The starting design is a 121-residue nanobody (VHH) modelled against the calponin-homology domain of the Hook protein from Drosophila grimshawi.

Target: NGMYYSLLEWFKTLNLNAPHANAEELADGVALAQALNQFAPESFSDSWLSKIKSSAAGSNWRLRMSNLKKVVEGVYEYYSDVLNYTLQHDFVKPDVQAIAEKCDLTELERLLQLVLGCA

Starting binder: EVQLVESGGGVVQPGGSLRLSCAASGFTFGLYEMSWVRQAPGKGPEWVSYIVPIGGFTRYADSVKGRFTISRDNSKNTLYLQMNSLRPEDTALYYCAKPKRPFHRWDIDLSSQGTLVTVSS

The predicted pose of the binder on its target:
Amino acid sequence: NGMYYSLLEWFKTLNLNAPHANAEELADGVALAQALNQFAPESFSDSWLSKIKSSAAGSNWRLRMSNLKKVVEGVYEYYSDVLNYTLQHDFVKPDVQAIAEKCDLTELERLLQLVLGCA
Amino acid sequence: EVQLVESGGGVVQPGGSLRLSCAASGFTFGLYEMSWVRQAPGKGPEWVSYIVPIGGFTRYADSVKGRFTISRDNSKNTLYLQMNSLRPEDTALYYCAKPKRPFHRWDIDLSSQGTLVTVSS
């Protein structure tokens, strides 16, 4: 998890409105979505951001998972449609349920790598 | 100290295949986008392929699409390039490269020795 903490340190430089200091604060997807909106507002518009449930932090993990799914879908579309990357068919998506339910650091690290790659 | 050590080059006939490896040390490999760059004799560097830090998303120069496959194994700190259907114009010194800073993909540092690929009959 050393790489996770290096990524988190980088992420903290973004000055986001949502809490983003640790895994529990990132697990609802809100800060990640705000980062994407800041990185690429033409692709991750305010309209897109409005679909992220900002009140998910103290709620049922399924609401956090719903946010994270939107983040992953958006990142995949951005990589393919804007950055012209090709997705290798055997690549496994980050496990958003593990993040939402258990704050799984390994899966959060994978997602954070993808999100920061949009910067 | 940062080290990138390429291997797997050699002499091969047109239509043949080679697999290049790049062993990385001295930095957190999984934080960095990685590239293969090649330099043919008497020419400037040419970008070949690019892979995101986690793997799974890749890009290729038009001249190699469909023939070359970039991959990485972050548990082994190793970058790979599978080269199929090789042509004489693929003859070059091949370098693996990382950007100077994470997520600054265009700021590439070419400080390694490279591995020579020669495609000739």
């Amino acid at each position: 998890n050393g790489m996770y903490y290096s990524l988190l340190e980088w992420f903290k430089t973004l000055n986001l409105n949502a809490p983003h200091a640790n895994a529990e604060e990132l697990a609802d997807g809100v800060a990640l979505a705000q980062a994407l909106n800041q990185f690429a507002p033409e692709s991750f518009s305010d309209s897109w951001l409005s679909k992220i449930k900002s009140s998910a932090a103290g709620s049922n993990w399924r609401l956090r998972m719903s946010n994270l799914k939107k983040v992953v879908e958006g990142v995949y579309e951005y990589y393919s449609d804007v950055l012209n990357y090709t997705l290798q068919h055997d690549f496994v998506k980050p496990d958003v349920q593990a993040i939402a339910e258990k704050c799984d650091l390994t899966e959060l690290e994978r997602l954070l790598q993808l999100v920061l790659g949009c910067a | 100290e940062v080290q990138l050590v390429e291997s797997g080059g050699g002499v091969v006939q047109p239509g043949g295949s080679l697999r290049l490896s790049c062993a990385a040390s001295g930095f957190t490999f999984g934080l960095y986008e990685m590239s293969w760059v090649r330099q043919a004799p008497g020419k400037g560097p040419e970008w070949v392929s690019y892979i995101v830090p986690i793997g799974g998303f890749t890009r290729y120069a038009d001249s190699v699409k469909g023939r070359f496959t970039i991959s990485r194994d972050n548990s082994k700190n190793t970058l790979y390039l599978q080269m199929n259907s090789l042509r004489p114009e693929d003859t070059a010194l091949y370098y693996c490269a990382k950007p100077k800073r994470p997520f600054h993909r265009w700021d590439i540092d070419l400080s390694s020795q490279g591995t020579l690929v020669t495609v000739s009959s």

Numbering runs sequentially along each chain, not by an antibody scheme. The binder's first loop lies against target Met3, Leu7 and Gln113, and its third reaches Leu7, Leu116 and Gly117. Its second loop sets Ile54 and Phe57 against a largely hydrophobic patch, while binder Gly56 and Thr58 pair backbone to backbone with target Gln88 and Thr86. All structures and outcomes here come from prediction rather than measurement. Each trial is compared with the baseline, the best design so far.

## Trial 1: Positions 55 and 56

The binder takes tyrosine in place of both Gly55, which grazes target Phe91, and Gly56, the backbone partner of target Gln88. The modelled interface deteriorates, and the start remains the baseline. No reliable pose emerges, possibly because the rings cannot fit this turn.

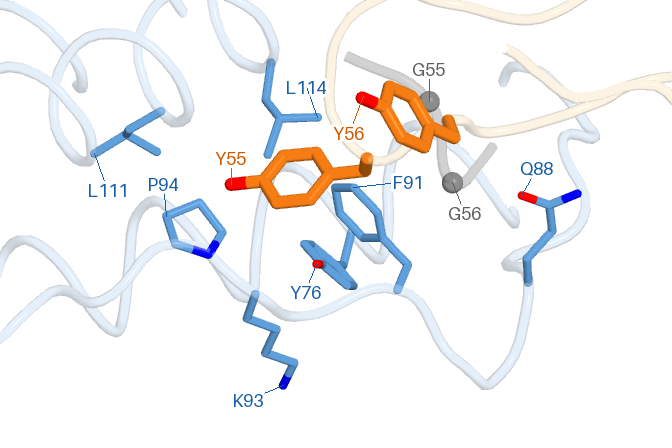
Tyrosines in place of Gly55 and Gly56, overlaid on the baseline pose near target Gln88 and Phe91, with old side chains gray, new ones orange and target residues blue. Only one of the repeated predictions is pictured each time, with dashes for its possible hydrogen bonds; the description keeps to bonds found in a majority of the models.

## Trial 2: Positions 31 and 103

Methionine goes in place of Leu31, which touches target Met3 and Leu7, and valine in place of Phe103, which touches target Leu7, Leu116 and Gly117. The pair is expected to help greatly and becomes the baseline. Met31 keeps leucine's partners and adds target Ser6 and Leu116, while Val103 meets target Ala119. Binder Phe57 trades target Leu114 for Phe91. Flexible methionine may fill space the phenylalanine vacates, though this trial cannot divide the credit.

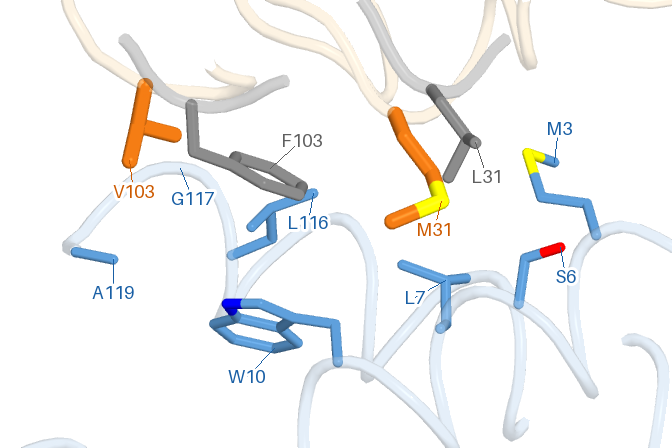
Methionine in place of Leu31 and valine in place of Phe103, with target Met3, Leu7, Leu116 and Ala119.

## Trial 3: Position 33

This mutation puts isoleucine in place of Glu33, which hydrogen-bonds to target Tyr85. It is expected to hurt badly and is dropped. The binder finds no dependable placement. Isoleucine's side chain cannot hydrogen-bond, so the loss may reflect a missing polar anchor.

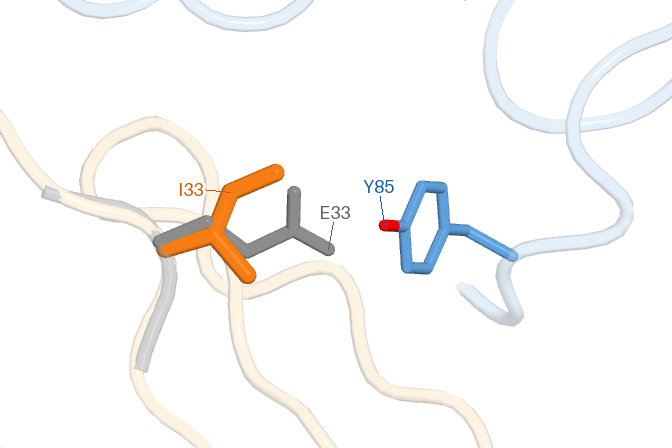
Isoleucine in place of Glu33, overlaid on the baseline pose beside target Tyr85.

## Trial 4: Positions 54 and 56

Threonine in place of Ile54 accompanies alanine in place of Gly56. The isoleucine rests on target Phe91, Arg110 and Gln113, and the glycine pairs with Gln88. The modelled interface deteriorates sharply, so neither is kept. Thr54 exchanges target Arg110 for Leu114, and Ala56 adds target Phe91, which binder Phe57 loses. Reduced hydrophobic surface or crowding could be responsible.

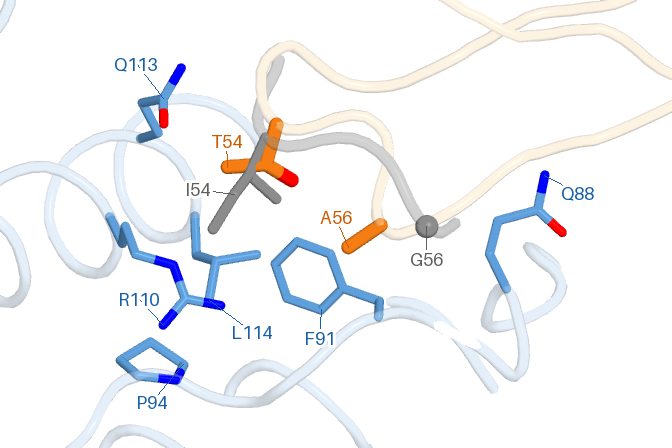
Threonine in place of Ile54 and alanine in place of Gly56, with target Gln88, Phe91 and Arg110.

## Trial 5: Positions 56 and 58

Glutamine in place of Gly56 and histidine in place of Thr58 alter the backbone partners of target Gln88 and Thr86. Together they are expected to hurt considerably, and the baseline stands. Both pairings survive. Gln56 hydrogen-bonds to target Tyr76 and the Val92 backbone and touches Leu87 and Phe91, while His58 leans on target Thr86 and Gln88. Binder Phe57 again loses Phe91. Perhaps the added contacts do not repay the cost of burying a polar group.

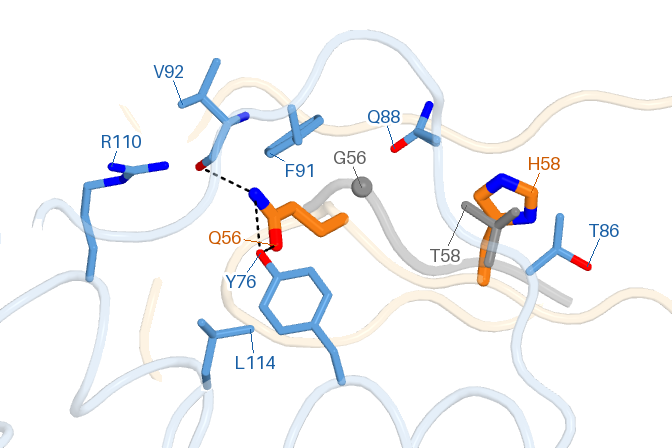
Glutamine in place of Gly56 and histidine in place of Thr58, with target Tyr76, Thr86, Gln88 and Phe91.

## Trial 6: Positions 56 and 58

The same backbone-pairing positions receive glutamate in place of Gly56 and serine in place of Thr58. The modelled interface deteriorates severely, and both are discarded. Glu56 lodges against target Tyr76, Leu87 and Phe91, hydrogen-bonding to the tyrosine, and Ser58 bonds to target Gln88. Binder Phe57 loses Phe91, suggesting that a side chain at 56 disturbs its neighbor.

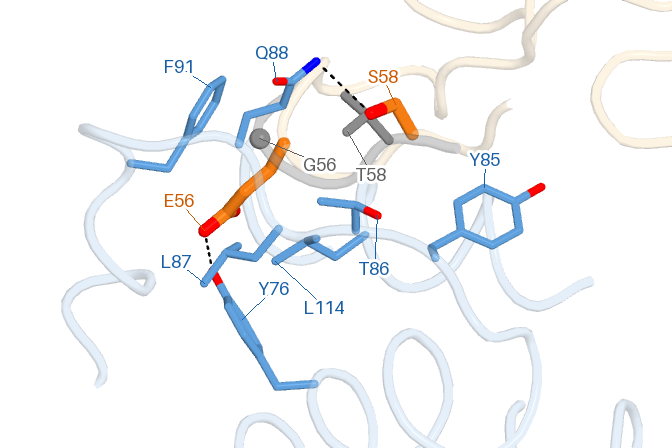
Glutamate in place of Gly56 and serine in place of Thr58, with target Tyr76, Gln88 and Phe91.

## Trial 7: Positions 31 and 52

Leucine goes in place of both Met31, which contacts target Met3, Ser6, Leu7 and Leu116, and Val52, which contacts target Tyr79 and Tyr85. This is expected to hurt greatly, leaving the baseline unchanged. Leu31 gives up Ser6 and Leu116, while Leu52 keeps both tyrosines. Shorter reach at 31 and extra bulk at 52 may each contribute.

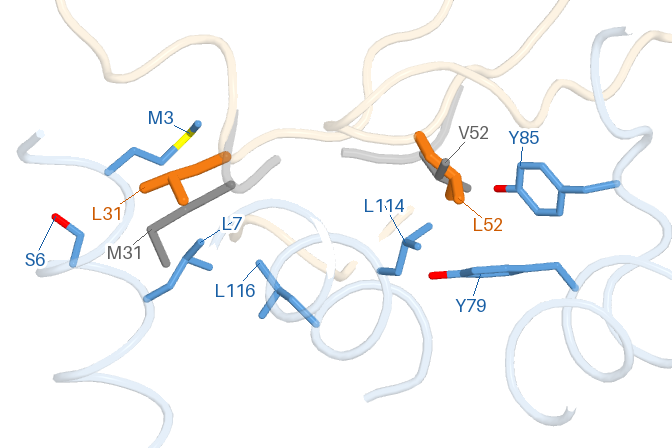
Leucines in place of Met31 and Val52, with target Ser6, Tyr79, Tyr85 and Leu116.

## Trial 8: Positions 56 and 102

This variant has leucine in place of Gly56, the partner of target Gln88, and glycine in place of Pro102, which rests on target Leu116. A large deterioration of the modelled interface rules it out. Leu56 reaches target Tyr76, Leu87, Phe91 and Leu114, but Gly102 makes no lasting contact. Binder Met31 loses target Met3, and binder Phe57 loses Phe91. Crowding and a looser third loop are both plausible causes.

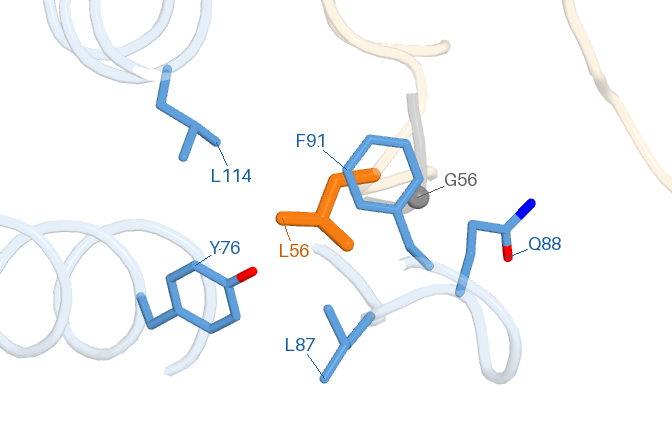
Leucine in place of Gly56, with target Tyr76, Leu87, Phe91 and Leu114.

## Trial 9: Positions 55 and 57

Proline goes in place of Gly55, at the edge of target Phe91, and glutamine in place of Phe57, which sits among target Tyr76, Tyr79, Tyr85, Leu87 and Phe91. The mutations are expected to hurt badly and are set aside. The pose becomes uncertain. Proline may distort the turn, and polar glutamine probably suits the aromatic pocket poorly.

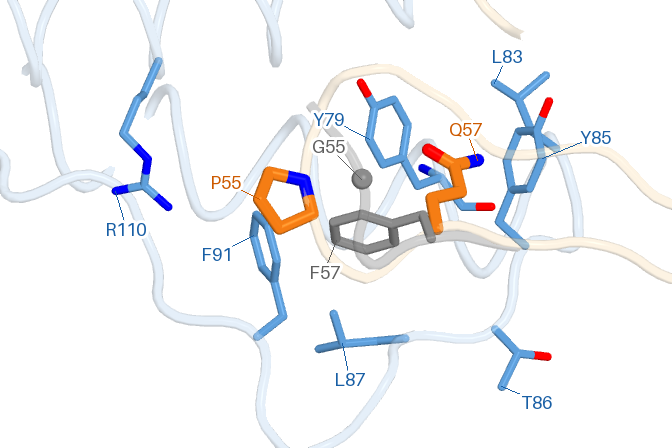
Proline in place of Gly55 and glutamine in place of Phe57, overlaid on the baseline pose near target Tyr79, Tyr85 and Phe91.

## Trial 10: Position 55

The sole mutation is serine in place of Gly55, which lightly brushes target Phe91. The modelled interface deteriorates steeply, so glycine stays. No convincing pose forms. So faint a contact cannot explain this; the turn may need backbone angles that glycine adopts most easily.

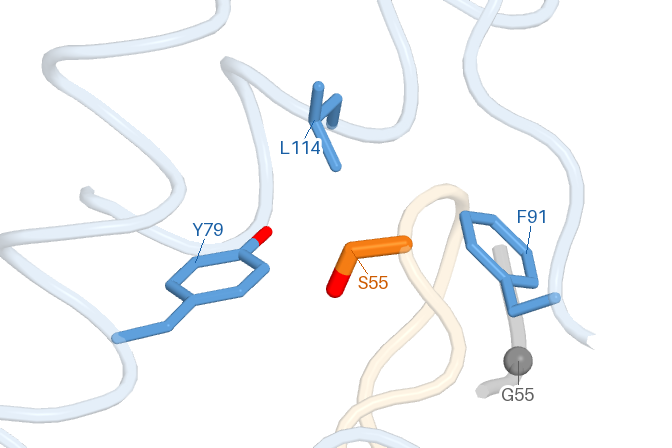
Serine in place of Gly55, overlaid on the baseline pose near target Tyr79, Phe91 and Leu114.

## Trial 11: Position 56

Here histidine stands in place of Gly56, opposite the backbone of target Gln88. It is expected to hurt greatly and is not retained. The backbone bond persists, but His56 takes up target Phe91 while binder Ile54 and Phe57 both lose it. This isolated mutation supports the idea that side chains at 56 upset the surrounding packing.

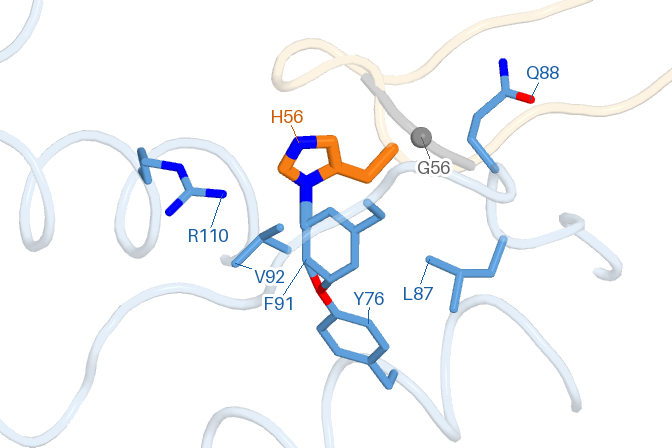
Histidine in place of Gly56, with target Gln88 and Phe91.

## Trial 12: Position 30

Aspartate goes in place of Gly30, whose backbone hydrogen-bonds to target Gln113. The modelled interface deteriorates drastically, and the baseline holds. With no trustworthy pose to inspect, one can only infer that bulk or negative charge fits poorly here.

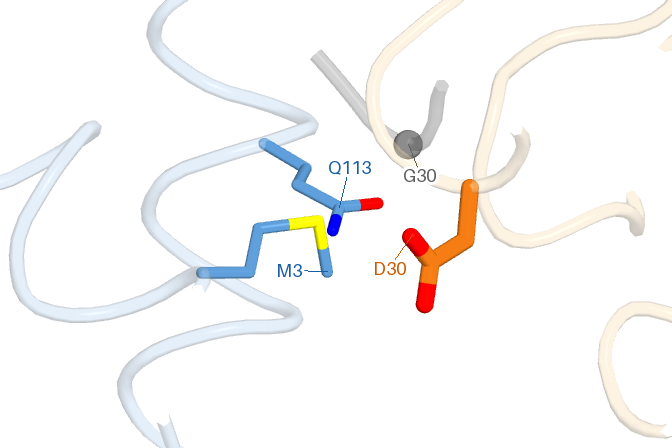
Aspartate in place of Gly30, with target Met3 and Gln113.

## Trial 13: Positions 54 and 58

Threonine in place of Ile54, which touches target Phe91, Arg110 and Gln113, comes with asparagine in place of Thr58, the partner of target Thr86. Expected to hurt substantially, the pair is dropped. Asn58 adds a hydrogen bond to target Gln88, Thr54 again swaps target Arg110 for Leu114, and binder Phe57 loses Phe91. Isoleucine's hydrophobic bulk may matter, although Thr54 is never tested alone.

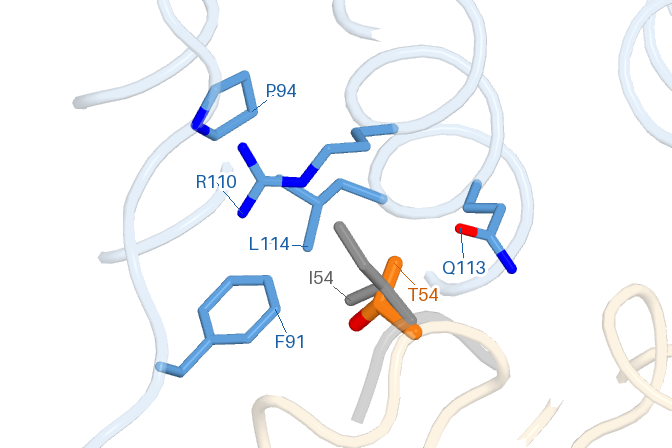
Threonine in place of Ile54, with target Phe91, Arg110, Gln113 and Leu114.

## Trial 14: Position 50

The binder receives arginine in place of Tyr50, which only skims target Tyr85. The modelled interface improves, giving a new baseline. Arg50 lies against Tyr85 and hydrogen-bonds to it, while binder Arg59 gains a bond to the backbone of target Leu83. Arginine's long stem and polar tip probably reach the target ring more readily than a rigid tyrosine can.

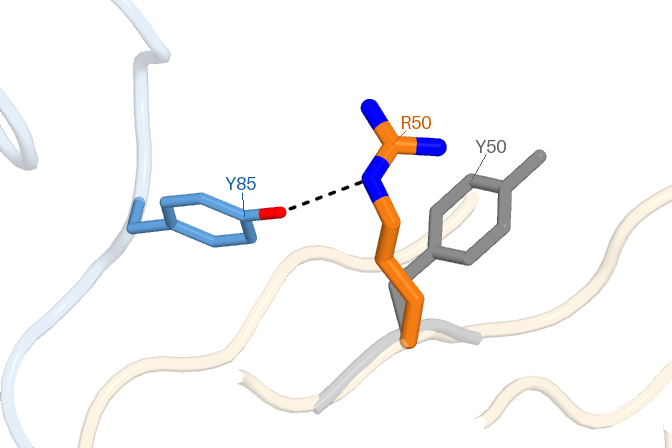
Arginine in place of Tyr50, beside target Tyr85.

## Trial 15: Position 31

Leucine in place of Met31 now appears alone, at the site touching target Met3, Ser6, Leu7 and Leu116. It is expected to hurt, so methionine remains. Leu31 misses Ser6, and binder Pro102 loses Leu116. Unbranched methionine seems to fit this surface better, at least alongside binder Val103.

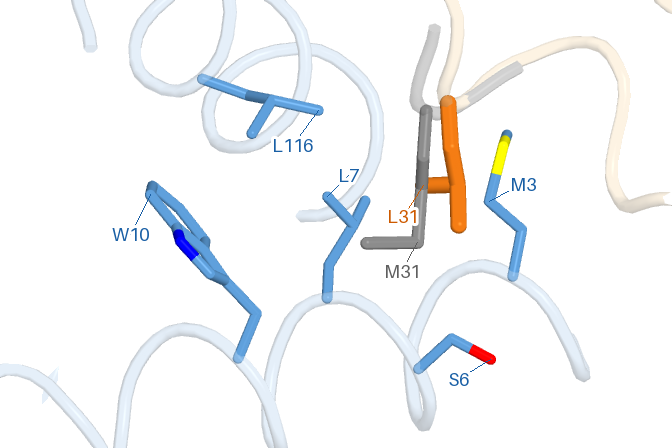
Leucine in place of Met31, with target Met3, Ser6, Leu7 and Leu116.

## Trial 16: Positions 30 and 50

Glutamate goes in place of Gly30, whose backbone bonds to target Gln113, and histidine in place of Arg50, which bonds to target Tyr85. The modelled interface deteriorates sharply, and neither carries forward. Glu30 keeps the backbone bond and touches target Met3, while His50 touches Tyr85 without hydrogen-bonding. Binder Pro102 and Val103 lose target Leu116 and Gly117, respectively. Either the acidic side chain or the lost bond could be at fault.

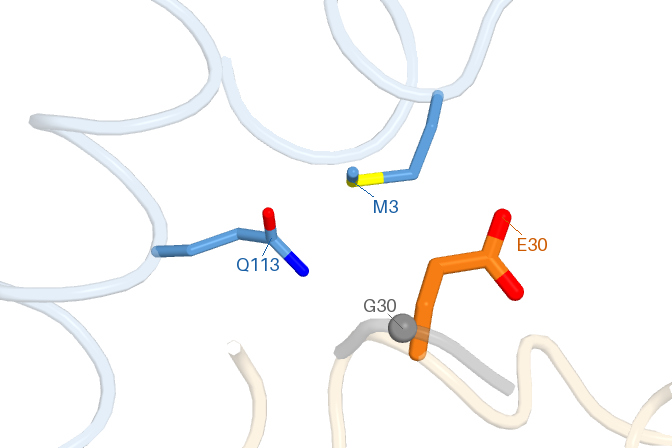
Glutamate in place of Gly30, with target Met3 and Gln113.

## Trial 17: Positions 31 and 103

Leucine in place of Met31 is combined with glycine in place of Val103. The methionine contacts target Met3, Ser6, Leu7 and Leu116, and the valine now contacts Leu116, Gly117 and Ala119. Predicted binding is essentially unchanged, and the baseline stays. Leu31 retains methionine's partners, while Gly103 scarcely reaches the target. Binder Thr28 gains a hydrogen bond to target Ser6, and binder Glu33 settles against target Tyr85. Since leucine alone is unfavorable, glycine appears to compensate, perhaps by letting the binder sit differently.

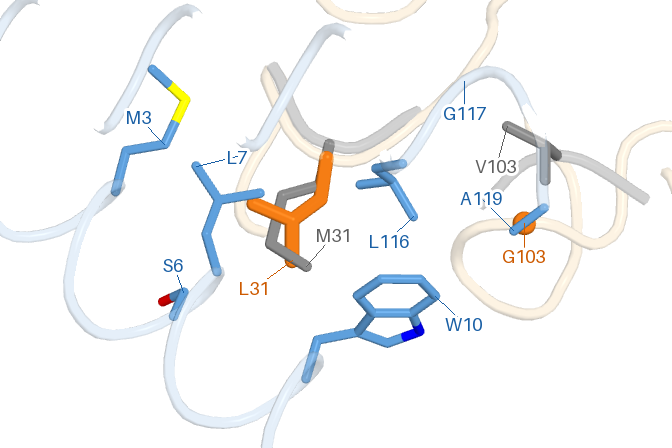
Leucine in place of Met31 and glycine in place of Val103, with target Ser6, Leu7, Leu116 and Ala119.

## Trial 18: Positions 58 and 103

Arginine goes in place of Thr58, which pairs with target Thr86 and touches Gln88, and glycine in place of Val103, which rests on target Leu116, Gly117 and Ala119. The combination is expected to help and becomes the baseline. Arg58 preserves threonine's contacts, and Gly103 makes only glancing ones. Binder Glu33 and Phe57 gain packing against target Tyr85 and Leu114, respectively. Less bulk at 103 may ease the fit, but neither mutation is isolated.

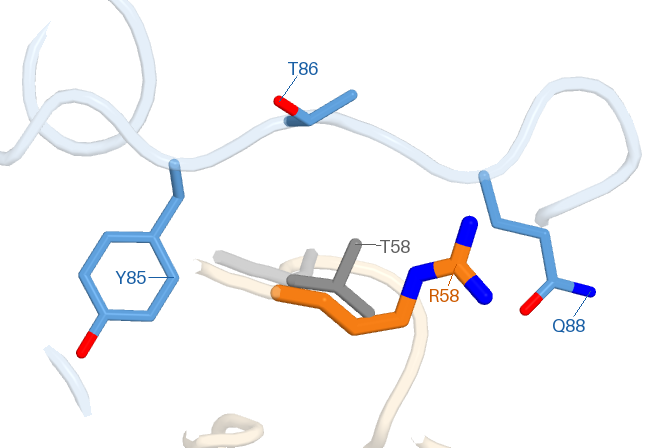
Arginine in place of Thr58, with target Tyr85, Thr86 and Gln88.

## The resulting design

The trial 18 variant ranks highest, with predicted binding far better than the start's. It differs from the start by Met31, Arg50, Arg58 and Gly103, and its interface is modelled with confidence.

Final binder: EVQLVESGGGVVQPGGSLRLSCAASGFTFGMYEMSWVRQAPGKGPEWVSRIVPIGGFRRYADSVKGRFTISRDNSKNTLYLQMNSLRPEDTALYYCAKPKRPGHRWDIDLSSQGTLVTVSS

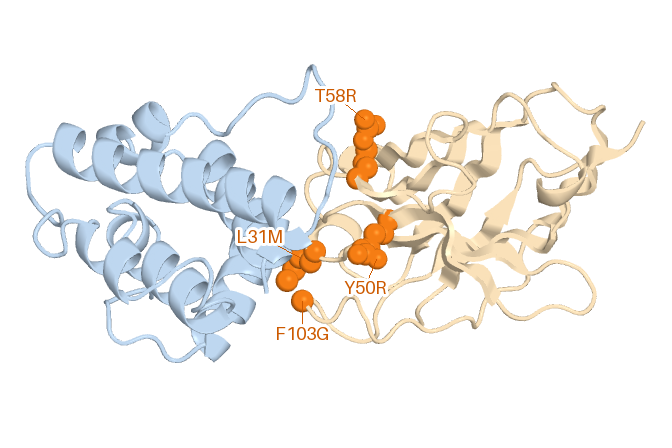
The whole final complex, with the target pale blue, the binder pale orange and side chains that differ from the start as orange spheres.

The predictions favor hydrophobic side chains at the center of this interface: flexible Met31 across target Met3, Ser6, Leu7, Trp10 and Leu116, aliphatic Ile54 against target Phe91 and Leu114, and aromatic Phe57 among the target's tyrosines, with compact Val52 alongside. Around target Tyr85 they favor long polar side chains, as in binder Glu33 and Arg50. Binder positions 56 and 58 pair with the target loop through their backbones, with threonine or arginine accommodated at 58.

They also favor leaving room, with glycine at binder positions 30, 55 and 56 and probably a small residue at 103. The changes to avoid are acidic residues at 30, a hydrophobic replacement for Glu33, and side chains at 55 or 56, even those that add contacts. Polar replacements for Ile54 or Phe57 also look unfavorable, though that evidence comes only from paired mutations.